# Fitting a nanobody to the side of acylphosphatase

The surface this nanobody covers on a Bacillota acylphosphatase spans several strands and a neighboring helix. It mixes hydrophobic side chains, charged groups and exposed backbone.

Target sequence: MVLRYHMLVSGLVQGVGFRYFVWQNALRLHLTGWVKNLDSGDVELEAEGPADQLDTFIKQVEKGSRFSRVEFVKVDAIEPTHSHSFEILN

Starting nanobody: QVQLVESGGGLVQAGGSLRLSCAASGFTGSIIMNAWYRQAPGKEREWVAAIQTSTGKKKYADSVKGRFTISRDNAKNTVYLQMNSLKPEDTAVYYCYVAASTTYWGQGTQVTVSA

Predicted starting complex, target first:
């Protein structure tokens, strides 16, 4: 079953390689979507794929990368868009 | 059958406390996050508090920090919102929110705080 999530990540997550970490994990799990920095200091992303790969991905995002500090991940289920790539938008 | 059963709303005087509950049942997949939203008359629905099920991490809107506490009983699949030091501006319909395979909303419970 293909699912899609919108995620808003707060914490020390900009300027620490976090978007690259997200991108690497999405590709490793064969997920599509995008990730970008927001002016607020948050990181925003959408990820789409099989439910079990998404579950693993969300846990990786919640844990964060070595140099990041993820304080919270706000998750919303949204309609799949049938995207074909995972992109860093900024 | 997915069910969200909210309780604990009511009328309370300013400075009082209420505890909201949202019992979740019938989910076929994992619950990722629980949250509470609220909507005052004539205003947009706003996020109040959330808890990640996997990590137990919590986040609060600035307007409720230090007064409200979200918690979760994993065995009962129930989330709570302890609301202390209530103010008239906290008056709203409070909605339980669950992020799982899709988004689920409760029907809402009215909280009224009188001066």
């Amino acid at each position: 079953m293909v699912l899609r999530y919108h995620m808003l990540v707060s914490g020390l997550v900009q300027g620490v390689g976090f978007r690259y970490f997200v991108w690497q994990n999405a590709l490793r799990l064969h997920l599509t979507g995008w990730v970008k920095n927001l002016d607020s200091g948050d990181v925003e992303l959408e990820a789409e794929g099989p439910a079990d790969q998404l579950d693993t991905f969300i846990k990786q995002v919640e844990k964060g990368s070595r140099f990041s500090r993820v304080e919270f991940v706000k998750v919303d289920a949204i309609e799949p868009t049938h995207s074909h790539s995972f992109e860093i938008l900024n | 059958q997915v069910q969200l059963v909210e309780s604990g709303g009511g009328l309370v005087q300013a400075g009082g406390s209420l505890r909201l509950s949202c019992a979740a049942s019938g989910f076929t997949g994992s619950i990722i996050m629980n949250a509470w939203y609220r909507q005052a008359p004539g205003k947009e629905r706003e996020w109040v508090a959330a808890i990640q099920t996997s990590t137990g991490k919590k986040k609060y809107a600035d307007s409720v920090k230090g007064r409200f506490t979200i918690s979760r009983d994993n065995a009962k699949n129930t989330v709570y919102l302890q609301m202390n030091s209530l103010k008239p501006e906290d008056t709203a319909v409070y909605y339980c929110y669950v992020a799982a395979s899709t988004t689920y909303w409760g029907q809402g419970t009215q909280v009224t705080v009188s001066a």

All structures and outcomes here were computed rather than measured, so every binding effect is a prediction. Numbering runs sequentially along each chain, not by an antibody scheme. Each candidate was built on the best design so far, called the reference, and compared with it.

## CDR3 and CDR1 across the strands and helix

The first candidate combined K58->T and A99->V. Binder K58 had only grazed target F72, while A99 rested on target V75. The model predicted a far stronger interface, and this became the reference. T58 remained peripheral, but V99 reached target Y5, V75 and D76, and binder S101 and T103 settled against target L3 and A77. Valine probably filled spare room, though neither substitution was tested alone.

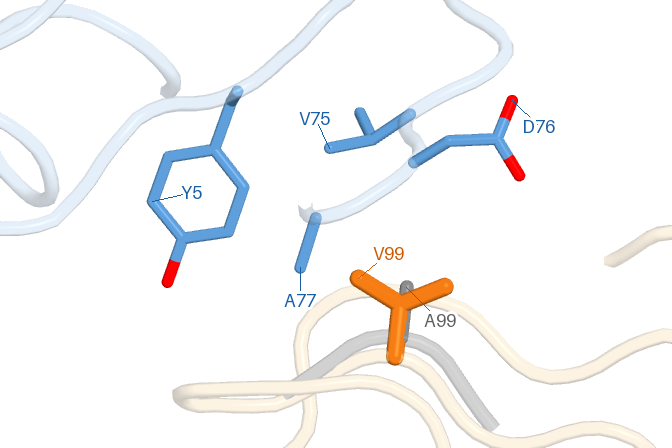
A99->V near target Y5, V75, D76 and A77, with the old side chain gray, the new one orange and target residues blue. Only one of the repeated predictions is pictured each time, with dashes for its possible hydrogen bonds; the text follows the consensus of the predictions, so the two can differ.

Next came S30->R and M33->Q in CDR1. S30 had no steady contact, and M33 lay against target F72, K74 and V75. The binder bearing both was predicted to engage more tightly, so both were carried forward. R30 formed a salt bridge with target D55, despite also lying against the positive target K59. Q33 kept the F72 contact and hydrogen-bonded to the target backbone at V73 and V75. Either polar gain could have helped.

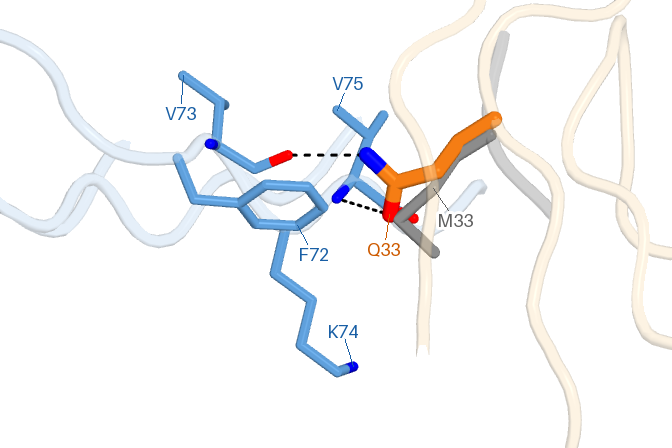
M33->Q beside target F72, V73, K74 and V75.

## CDR2 around target E62

Q52->Y was paired with S101->G. Q52 had touched target E62 and F72 and hydrogen-bonded to the V73 backbone, while S101 touched target L3. This variant was predicted to bind far worse. Y52 kept the hydrogen bond but lost F72, G101 scarcely reached the target, and the whole binder shifted. The ring may have been too bulky, or glycine may have loosened CDR3.

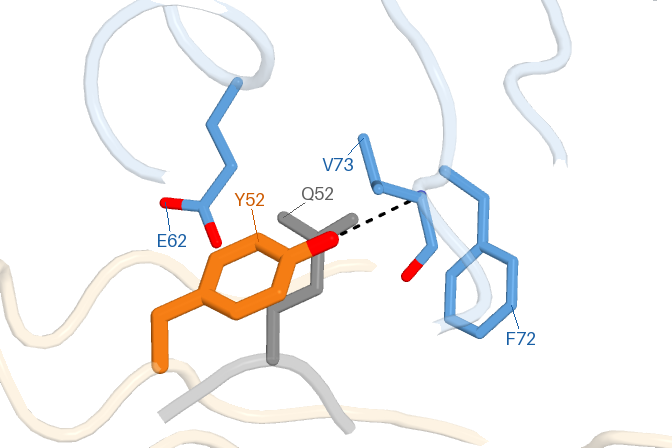
Q52->Y beside target E62, F72 and V73.

S54->F replaced a serine that touched target K59 and hydrogen-bonded to target E62. In the model, it seemed to bind far less strongly than the reference. F54 lay against target I58 and K59, but the serine's hydrogen bond was gone, and a new one from binder Q52 to E62 evidently did not compensate. The site probably suits something small and polar.

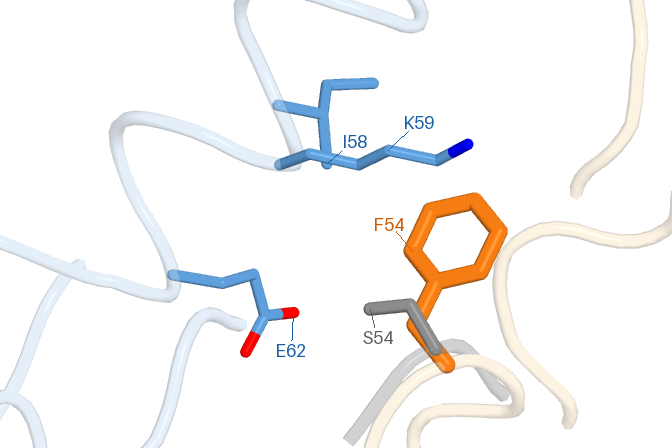
S54->F near target I58, K59 and E62.

## The strand from target F72 to A77

Another candidate joined Q33->F with T58->I. Q33 had bonded to the target backbone at V73 and V75, whereas T58 just brushed target F72. The model predicted a weaker interface. F33 covered target F72, K74 and V75 but could not supply those hydrogen bonds, the likelier cost since binder I58 stayed marginal.

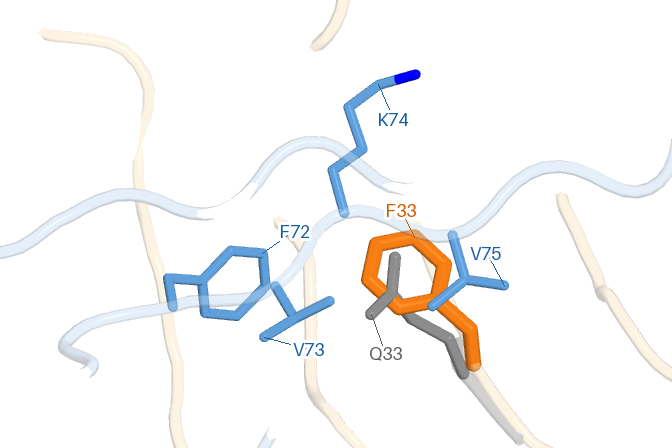
Q33->F against target F72, V73, K74 and V75.

T58->I, at that same fringe near F72, was also tried with V99->I, where valine touched target Y5, V75 and D76. This binder was expected to engage less tightly than the reference. I99 lost Y5, and binder S101 and T103 lost their contacts with target L3 and A77, suggesting that the extra carbon displaced CDR3.

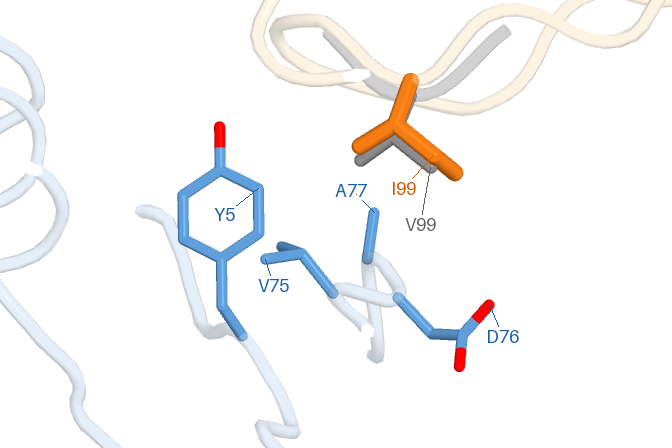
V99->I near target Y5, V75, D76 and A77.

## CDR1 and CDR2 along the helix and strand

R30->N came with T55->I. R30 had been paired with target D55, while binder T55 barely met target E62. The variant was predicted to bind far worse. N30 hardly reached D55 and I55 gained nothing, so losing the salt bridge was the probable cause.

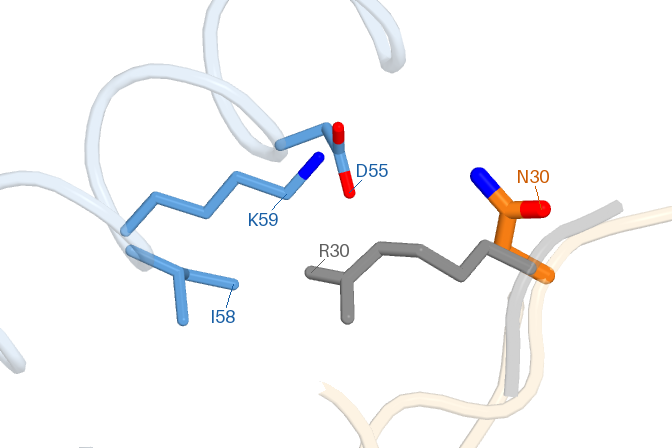
R30->N near target D55, I58 and K59.

Q33->W, on its own, replaced the glutamine bonded to the target backbone at V73 and V75. Computed binding appeared far weaker than the reference's. W33 spread over target F72, K74 and V75 and kept the V73 hydrogen bond, but lost the one to V75. As with methionine and phenylalanine, hydrophobic contact seemed a poor substitute for satisfying both backbone sites.

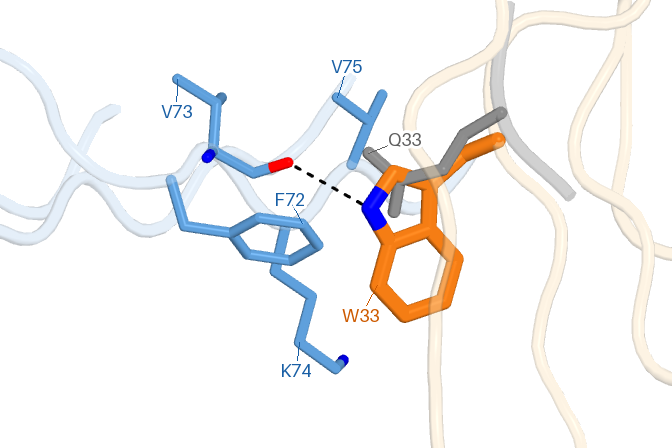
Q33->W against target F72, V73, K74 and V75.

Q52->S and A100->S altered the glutamine touching target E62, F72 and V73 and an alanine whose backbone bonded to target Y5. The model left predicted binding about the same, and the reference stayed. S52 gave up F72 and V73 but hydrogen-bonded to E62, and binder T55 now touched E62 too, perhaps an even trade. S100 kept the Y5 bond, which needs no particular side chain.

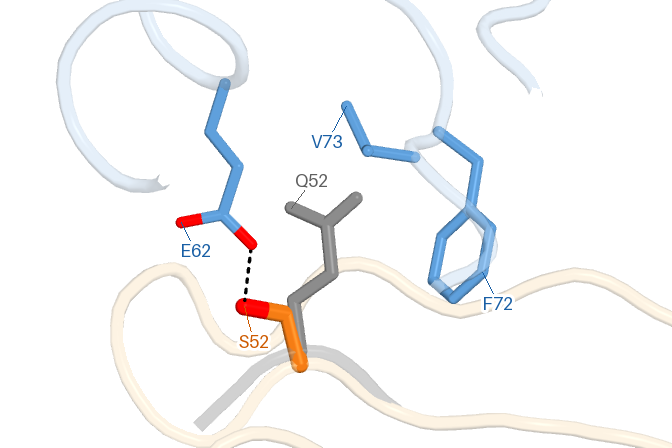
Q52->S beside target E62, F72 and V73.

I32->N was combined with T102->K. I32 had nestled among target Y5, I58 and V75, while T102 only skimmed target A77. The resulting binder was predicted to engage far less tightly. N32 hydrogen-bonded to Y5 but lost the hydrophobic packing, and K102 remained peripheral. An amide probably suited this greasy patch poorly.

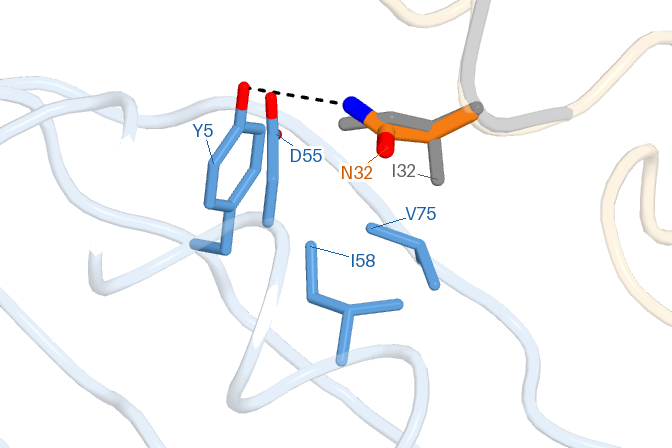
I32->N near target Y5, D55, I58 and V75.

## Charged residues around the interface

R30->K and K57->T changed the partner of target D55 and a lysine bonded to the target V70 backbone. This variant was predicted to bind worse. K30 stayed near the like-charged target K59 without bridging to D55, and T57 merely grazed target E71 and F72. Either lost interaction could explain the result, but positive charge alone did not preserve the salt bridge.

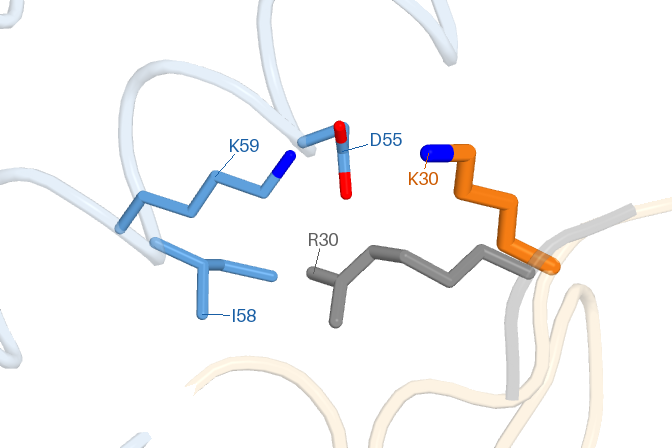
R30->K near target D55, I58 and K59.

S54->K and Y97->D replaced residues hydrogen-bonded to target E62 and D76, respectively. The modelled binder seemed to hold far less strongly than the reference. Both bonds disappeared, with K54 sitting near target K59 and D97 near target D76. Each substitution thus put like charges together, and repulsion likely added to the loss.

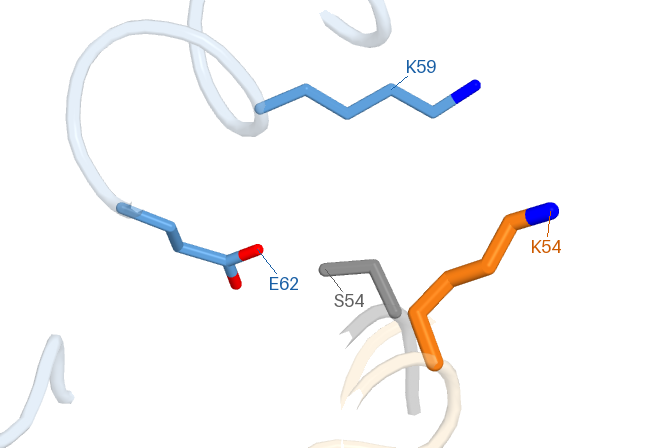
S54->K near target K59 and E62.

## CDR3 and the flanking loops

V99->L, tested alone, lengthened the side chain touching target Y5, V75 and D76. The model predicted a weaker interface. L99 traded Y5 for A77, and binder S101 and T103 again lost their packing, although the S101 backbone gained a bond to Y5. Together with the alanine and isoleucine results, this suggested a valine-sized space.

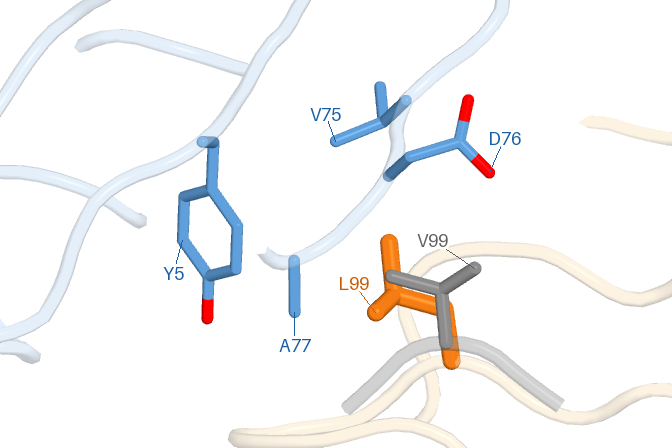
V99->L near target Y5, V75, D76 and A77.

R30->L with T58->I changed the arginine paired with target D55 and the threonine skirting target F72. The binder bearing them was expected to engage far less tightly. Both new side chains made only glancing contact, and leucine cannot form a salt bridge, which again pointed to arginine's importance.

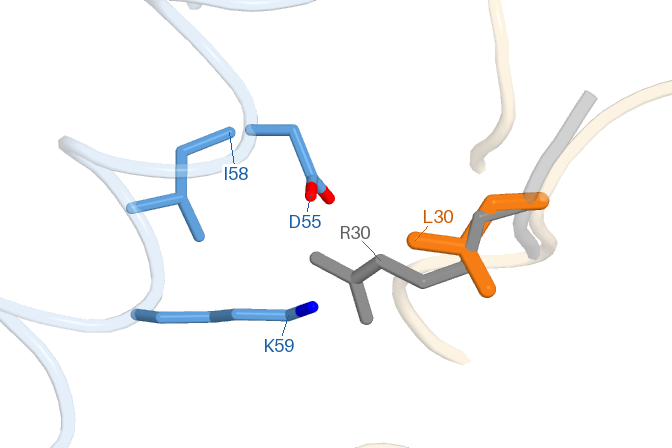
R30->L near target D55, I58 and K59.

T103->N replaced a threonine resting on target A77. The variant was predicted to bind better and became the reference. N103 kept that contact and added a hydrogen bond to the A77 backbone, which apparently outweighed binder S101 losing touch with target L3.

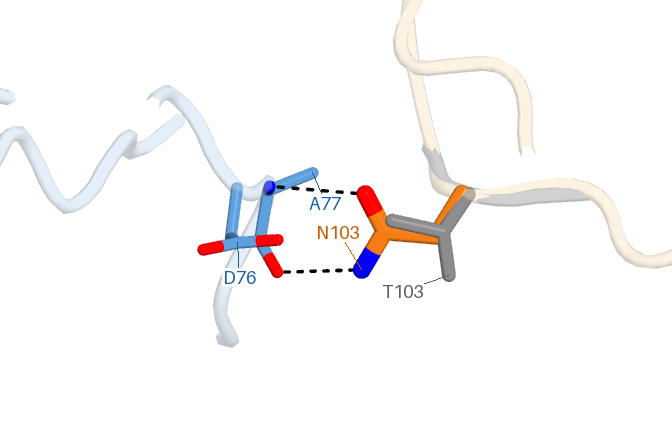
T103->N beside target D76 and A77.

Q52->K and T58->V changed the glutamine contacting target E62, F72 and V73 and the threonine at the edge of F72. Predicted binding appeared weaker than the reference's. K52 gained a salt bridge with E62 but lost the V73 backbone bond, while V58 stayed marginal. Serine had lost that bond without a net penalty, so the contacts did not fully explain this outcome.

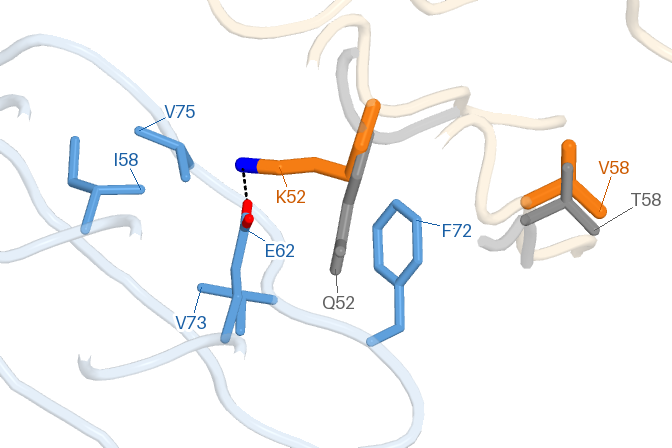
Q52->K and T58->V, shown with target I58, E62, F72, V73 and V75.

## What the surface asks of a binder

The best design carried S30->R, M33->Q, K58->T, A99->V and T103->N. It was predicted to bind far better than the starting nanobody, with a confidently modelled interface.

Final nanobody: QVQLVESGGGLVQAGGSLRLSCAASGFTGRIIQNAWYRQAPGKEREWVAAIQTSTGKTKYADSVKGRFTISRDNAKNTVYLQMNSLKPEDTAVYYCYVVASTNYWGQGTQVTVSA

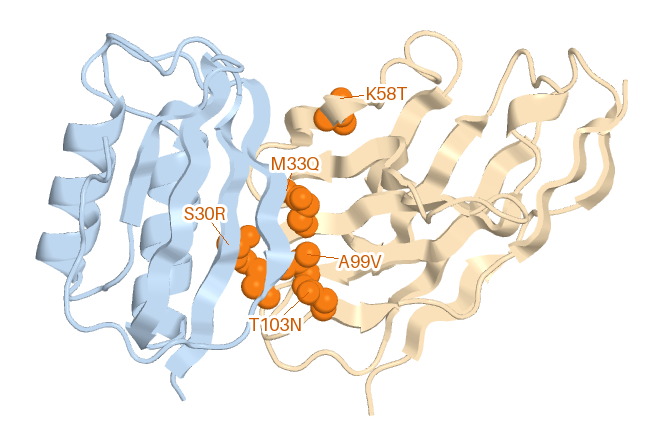
The final complex, with the target pale blue, the binder pale orange and side chains that differ from the start as orange spheres.

The predictions favor a hydrophobic center, with binder I32 and V99 against target Y5 and V75, surrounded by well-placed polar groups. Amides at binder positions 33 and 103 satisfy the target backbone at V73, V75 and A77. Arginine at 30 reaches target D55, serine at 54 bonds to E62, and tyrosine at 97 bonds to D76. Position 52 appears to accept glutamine or serine, though many of these preferences rest on paired substitutions.

The same predictions argue against aromatic rings at 33 or 54, anything larger than valine at 99, a polar residue at 32, and new like charges beside target K59 or D76.